# Designing a minibinder for the strand and helix of EACC1

The target was EACC1, an effector-associated constant component from Streptomyces; the sequence used may represent one domain of the protein. Its binding site consisted of a β-strand, the helix that follows it and the neighbouring loops.

Target sequence: MRVQVRVAAADGGETLTDLYHWFRENRDLRRDAEVRIRTPRQTGGHMGAVEIIDLVLGHGTGVGALALAYATWRRTRPTGPEVTFTRDGVSVTARNADTETLRHIEELLRPQNDDDAGSTGNT

Starting minibinder, 68 residues: SNLVRILLVVPKKGSGGGELLIVQVIVQREKFTPRMRARVLDFYFKILVDNGVSPDDARRIAEETLNQ

Structure prediction before any mutation:
Amino acid sequence: MRVQVRVAAADGGETLTDLYHWFRENRDLRRDAEVRIRTPRQTGGHMGAVEIIDLVLGHGTGVGALALAYATWRRTRPTGPEVTFTRDGVSVTARNADTETLRHIEELLRPQNDDDAGSTGNT
Amino acid sequence: SNLVRILLVVPKKGSGGGELLIVQVIVQREKFTPRMRARVLDFYFKILVDNGVSPDDARRIAEETLNQ
Repeated sequence: MRVQVRVAAADGGETLTDLYHWFRENRDLRRDAEVRIRTPRQTGGHMGAVEIIDLVLGHGTGVGALALAYATWRRTRPTGPEVTFTRDGVSVTARNADTETLRHIEELLRPQNDDDAGSTGNT
Repeated sequence: SNLVRILLVVPKKGSGGGELLIVQVIVQREKFTPRMRARVLDFYFKILVDNGVSPDDARRIAEETLNQ
């Protein structure tokens, strides 16, 4: 599962970078998830584009691992930013979400194979 | 627009009513099938119940939220 994470913070990317390092150090993610920080192609790339965290969650990643990792990170920071999780045309933006809500977000973003296979595809 | 936007605002359980949980779902319109609508409905229903809303009220509120 590929998830993009953005945070709404006017700090030149410090909050996003802190979250990125947290995800890389997280015990539930570090062995079975790929965590990258990158510039999205749609922002023009070479002119101070906004960075995102790009996560690829492998089969060994436990259900709710992303939700728990983010919730724990947020609990240890005095400021809880608005965060956006995006997968495949579905985006969820949350403010003040607890662990349970974040688990539901991760579950909503989980692939349902029927979403892609709407027609017989004879096009 | 080509996006479906749904917003839920609910008081957080355990905050004493001092904190609001704000959750926006944005779906590309071509991906907002009846199946996807049902998933978003269930998602909001679960969040409402988690925050102390009765199941009957949570169902009603989730349906109203998706009709905004």

Nothing was measured in a lab: the structures came from a prediction model, and each effect was judged by its score for the interface.

In the starting model, the binder's second strand made backbone hydrogen bonds along the target from Gly89 to Asn96. The binder's first helix lay against the target's helix, around Thr101 to Leu108. Each candidate was made from the parent, meaning the best design so far, which at first was the starting minibinder.

## The binder's helix and the strand beside it

The first candidate combined F43N and I47N, and it ranked far worse than the parent. Binder Phe43 had rested against target His104, Ile105 and Leu108, and binder Ile47 against target Thr101. Asparagine is small and polar, so it probably could not cover this largely nonpolar surface. The model found no reliable placement for the binder, leaving no new contacts to inspect.

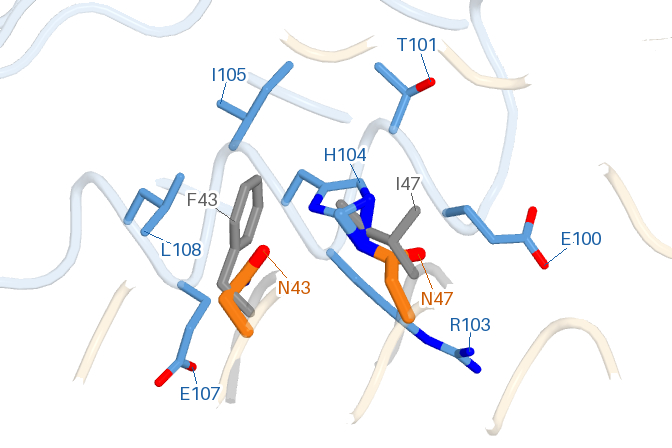
F43N and I47N near target Thr101, His104, Ile105 and Leu108, with old side chains in gray, new ones in orange and target residues in blue. Throughout, dashed lines are the polar contacts of just the one model drawn; the description keeps to bonds found in a majority of the models.

With R39V and I47S, predicted affinity fell sharply. Binder Arg39 had hydrogen-bonded to the backbone of target Glu107, Leu108 and Arg110. The end of a helix exposes carbonyl oxygens that suit arginine, whereas valine's side chain cannot bond to them. Serine also removed nonpolar bulk from binder position 47, so either edit could explain why no dependable complex emerged.

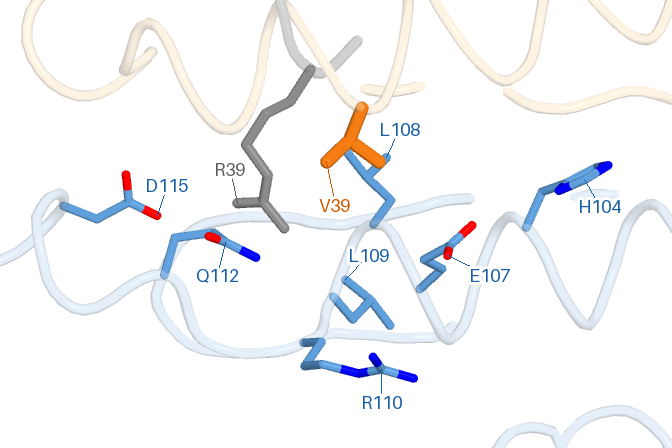
R39V near target Glu107, Leu108, Arg110 and Gln112, with the candidate overlaid on the parent's pose.

V23S with I47K gave a much poorer predicted binder. Binder Val23 had only grazed target Val92, Thr93 and Thr101, although valine also favors strand structure. Lysine put a flexible, charged chain where binder Ile47 had met target Thr101. The resulting pose was too uncertain to show which change mattered.

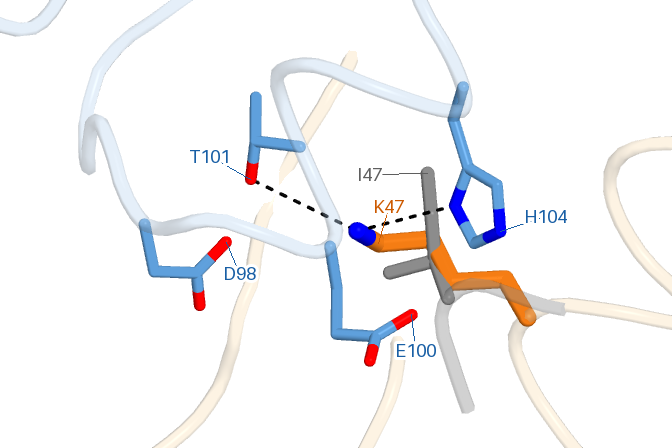
I47K beside target Asp98, Glu100, Thr101 and His104.

The predicted effect of E19T with I47S was strongly negative. Binder Glu19 had leaned on target Asn96 from a loop, and Ile47 again gave way to a small polar residue. The binder could not be placed with confidence. Every candidate so far had replaced its Ile47, which suggested that this side chain mattered, though it was never changed alone.

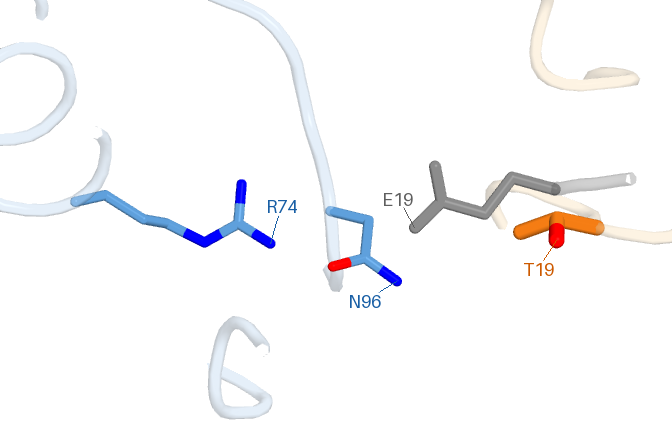
E19T with target Arg74 and Asn96.

A candidate carrying V25Y and I47Y was far inferior by the score. Binder Val25 had sat against target Val92 and Leu108, spanning strand and helix. Tyrosine may have been too bulky there, at binder position 47, or at both, but no trustworthy pose was available to check this.

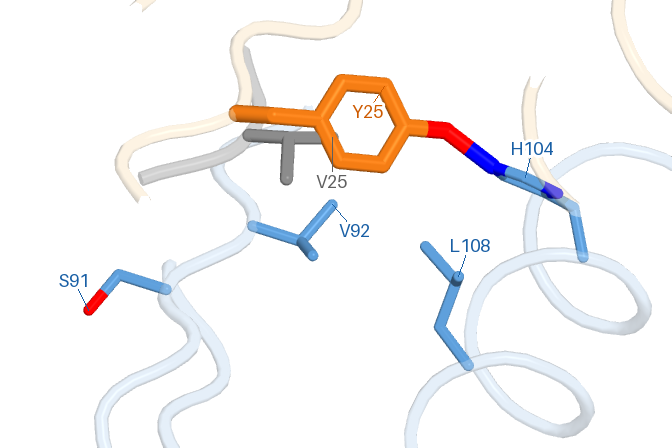
V25Y among target Ser91, Val92, His104 and Leu108.

## The edges of the site and the paired strands

Q28L together with N51Q ranked better. Binder Leu28 kept the backbone hydrogen bond and close contact that glutamine had made with target Gly89. Binder Asn51 had lacked a steady partner, whereas Gln51, longer by a methylene group, hydrogen-bonded to target Asp98. That extra reach was a plausible source of the gain, although Leu28 may have contributed. Binder Val25 lost its contact with target Leu108. This candidate became the parent, carrying both edits forward.

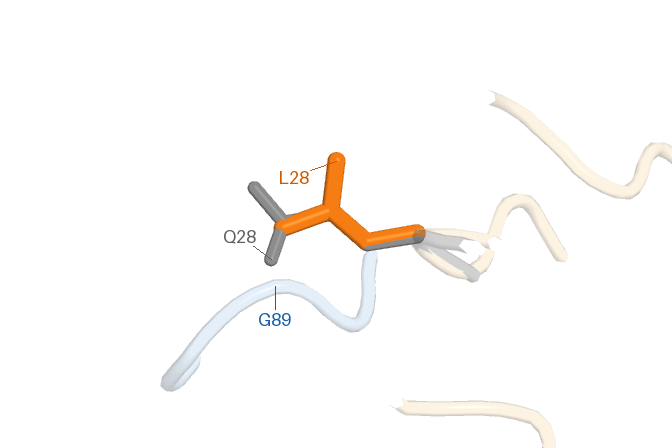
Q28L next to target Gly89.

Against this new parent, K12Y with I26A lowered predicted affinity. Binder Tyr12 kept lysine's bond to the backbone of target Asn96, added one to Ala97, touched Asp98 and removed a like-charge pairing with target Arg74. Binder Ala26 kept the backbone bond to target Ser91. These contacts did not explain the decline; one possibility is that alanine supported the strand less well than isoleucine.

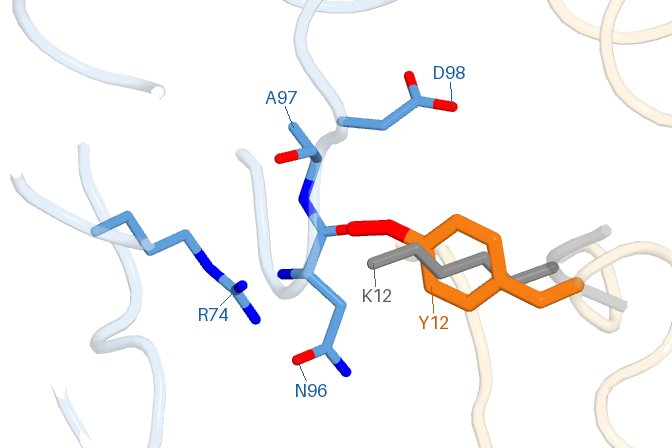
K12Y with target Arg74, Asn96, Ala97 and Asp98.

Pairing R35K with F43Y had a large negative predicted effect. Binder Arg35 had only brushed target Gln112 in the parent, and lysine preserved its charge. Suspicion therefore fell on binder Tyr43, which brought a hydroxyl to the ring that had nestled against target His104, Ile105 and Leu108. Burying a polar group is costly, but the model settled on no clear arrangement that could confirm this reading.

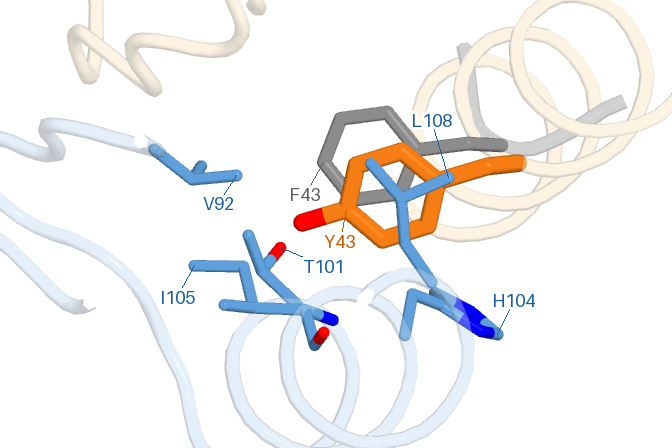
F43Y near target His104, Ile105 and Leu108, with the candidate superimposed on the parent's pose.

E19D and V27L left the ranking about the same, and the parent was retained. Binder Leu27 touched target Val90 as valine had, while the shorter binder Asp19 lost contact with target Asn96. Binder Lys31 gained a bond to the backbone of target Asp88, and binder Leu28 parted from target Gly89. These changes were either minor or offset one another.

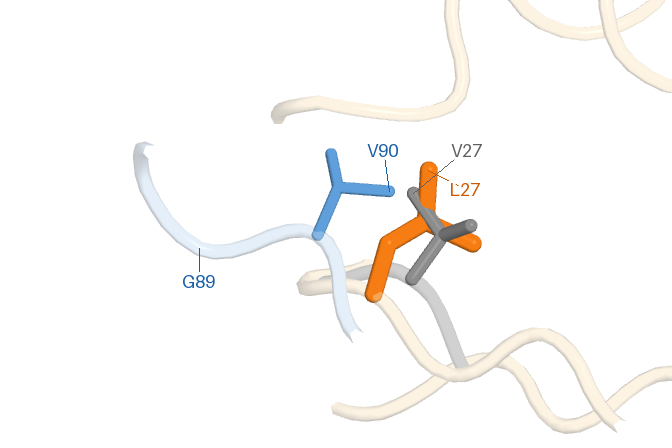
V27L beside target Gly89 and Val90.

The candidate with I26T and R35E was a poorer predicted binder. Binder Thr26 preserved the backbone bond to target Ser91, while binder Val25 traded its contact with target Val92 for Leu108. Binder Glu35 had no steady partner, and its negative charge may have suited the acidic stretch after target Gln112 poorly. Losing isoleucine's nonpolar bulk could also have contributed.

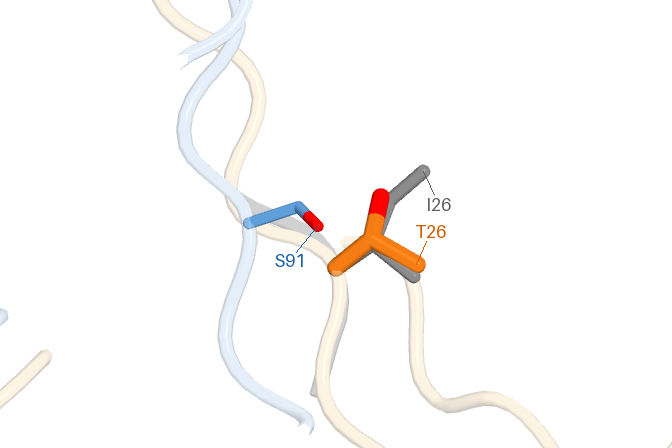
I26T opposite target Ser91.

L20S combined with V23T ranked far worse. Binder Leu20 had made a backbone hydrogen bond to target Asn96, but Ser20 held no lasting contact, and binder Thr23 only skimmed target Arg95. The binder shifted as a whole, and its Lys12 also lost hold of target Asn96. Making both positions polar may have loosened this end of the strand.

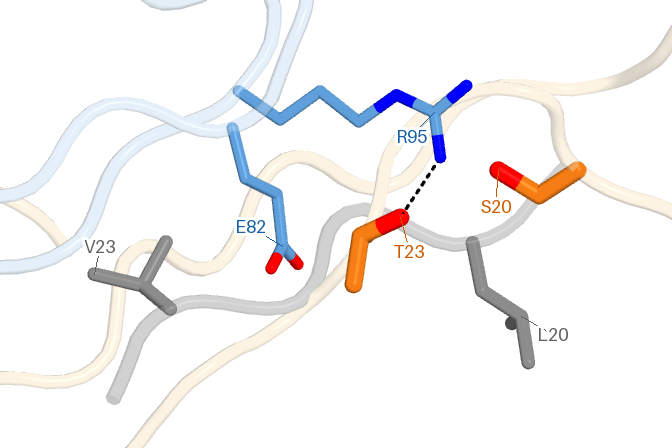
L20S and V23T with target Glu82 and Arg95, the parent being overlaid on the candidate's pose.

## The helix face and its surroundings

Predicted affinity fell with E30S and Q51N. Neither glutamate nor serine at binder position 30 engaged the target steadily, while shortening binder Gln51 removed its hydrogen bond to target Asp98. This fitted the idea that glutamine's reach was useful, though an effect of Ser30 on the binder's own loop could not be excluded.

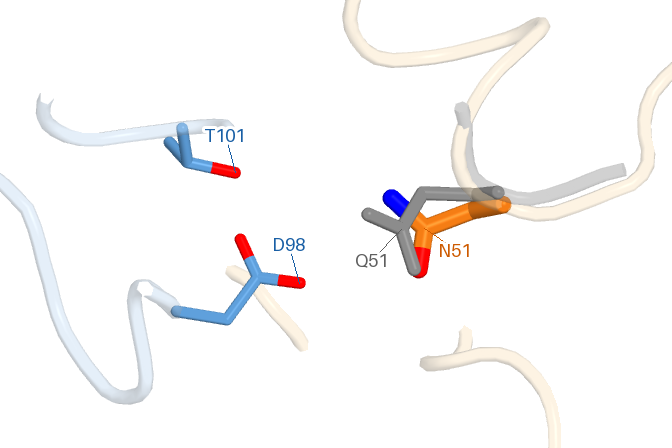
Q51N near target Asp98 and Thr101.

R35D with F43Y proved far inferior by the score. Binder Tyr43 still lay against target His104, Ile105 and Leu108, and it bonded to the backbone of target Thr101. However, binder Asp35 found no partner, binder Arg39 lost its bond to target Leu108, and binder Ile22 and Lys31 no longer pressed against target Arg95 and Gly89, respectively. Accommodating the hydroxyl may have disturbed the wider fit, with the charge reversal a possible further cost. A new hydrogen bond did not guarantee a better design.

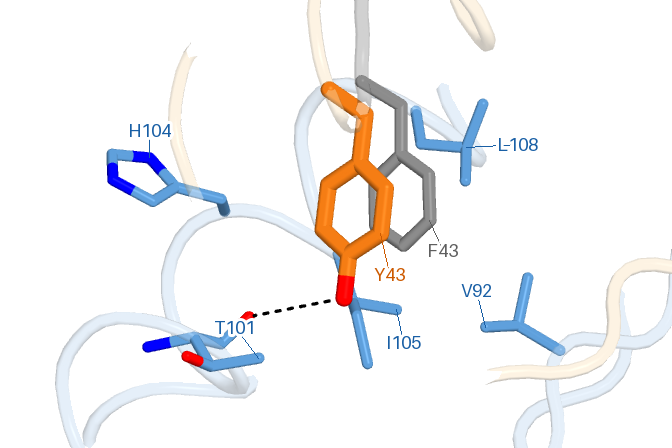
F43Y among target Val92, Thr101, His104, Ile105 and Leu108.

F43Y and I47S together made a much poorer predicted binder. In the parent, Phe43 and Ile47 sat a helical turn apart and jointly covered target Thr101, His104, Ile105 and Leu108. Both edits made that binder face more polar, which probably explained why no convincing complex was modelled.

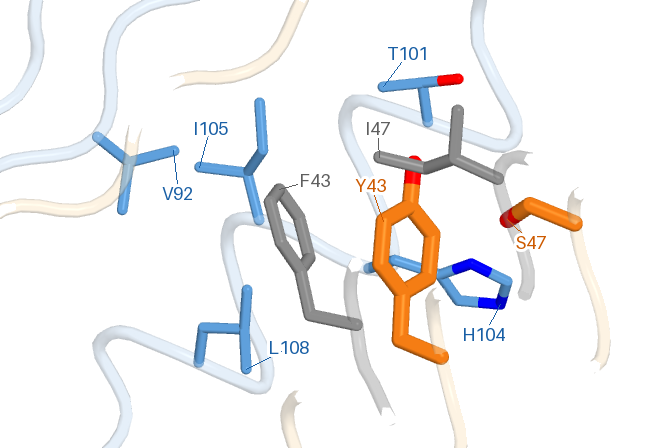
F43Y and I47S facing target Thr101, His104, Ile105 and Leu108.

For Q24E with Q51N, the predicted effect was negative. Binder Glu24 maintained the backbone pairing with target Thr93, but binder Asn51 again lacked the bond to target Asp98. Seeing this loss alongside different partner edits strengthened the case for Gln51 without isolating it.

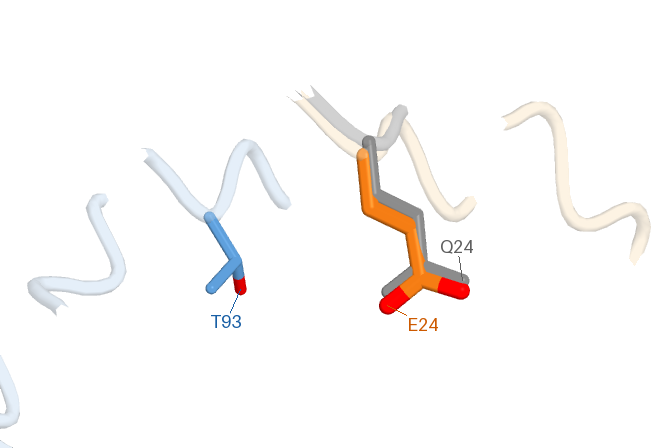
Q24E across from target Thr93.

V25S plus F43A sent predicted affinity steeply down. Binder Val25 had contacted Val92 on the target's strand, and binder Phe43 had covered part of the target's helix. Shrinking both probably hollowed out the nonpolar centre of the interface, and the binder's position became uncertain.

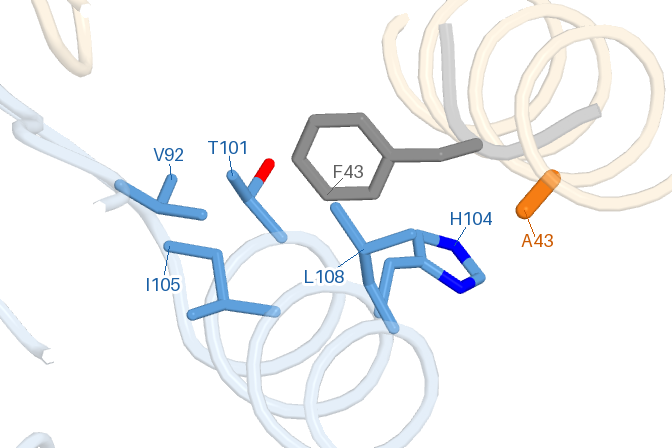
F43A near target Val92, His104, Ile105 and Leu108, with the candidate laid over the parent's pose.

## The strand end at target Asn96

The candidate with E19N and L20Y ranked better and replaced the parent. Binder Asn19 gave up glutamate's contact with target Asn96, while binder Tyr20 kept the backbone hydrogen bond that leucine had made to the same residue. The contacts offered no explanation for the gain. Tyrosine is well suited to strands and may have steadied this one, but neither edit could be credited separately.

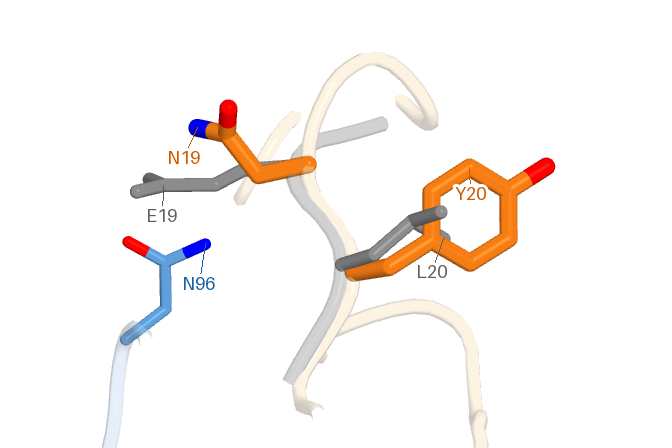
E19N and L20Y beside target Asn96.

## The whole interface

The best design overall carried E19N, L20Y, Q28L and N51Q. It ranked far better than the start, and its interface was predicted with confidence.

Final sequence: SNLVRILLVVPKKGSGGGNYLIVQVIVLREKFTPRMRARVLDFYFKILVDQGVSPDDARRIAEETLNQ

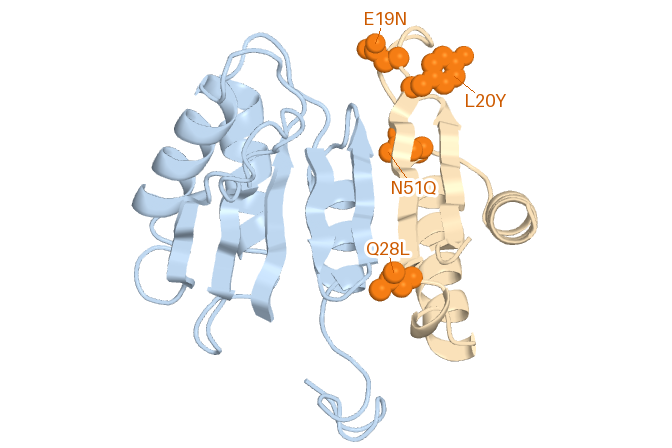
The final complex, with the target in pale blue, the binder in pale orange and side chains that differ from the start as orange spheres.

The predictions favored a binder strand that paired with the target's, using the backbones of binder positions 20, 22, 24, 26 and 28 to meet target Asn96, Arg95, Thr93, Ser91 and Gly89. Between these, the binder's nonpolar Leu21, Val25 and Val27 covered target Ala97, Val92 and Val90. The higher-ranked designs had a large residue at binder position 20, valine at 23 and 25, and isoleucine at 26. Leucine appeared tolerable at 27, and position 19 seemed to need no target contact.

On the binder's helix, the predictions favored Phe43 and Ile47 as a nonpolar face against the target's helix, Arg39 to bond to the backbone at that helix's end, and Gln51 to reach target Asp98. The best design also kept a salt bridge from binder Lys31 to target Asp88 and a hydrogen bond from binder Asp50 to target His104, though neither position was varied.

Because edits came in pairs, the changes to avoid were inferred from patterns. Every candidate that replaced binder Phe43 or Ile47 ranked far worse, even when phenylalanine merely became tyrosine. The predictions also disfavored candidates that replaced binder Arg35 or Arg39, shortened Gln51, or put small or polar residues at strand positions 20, 23, 25 and 26.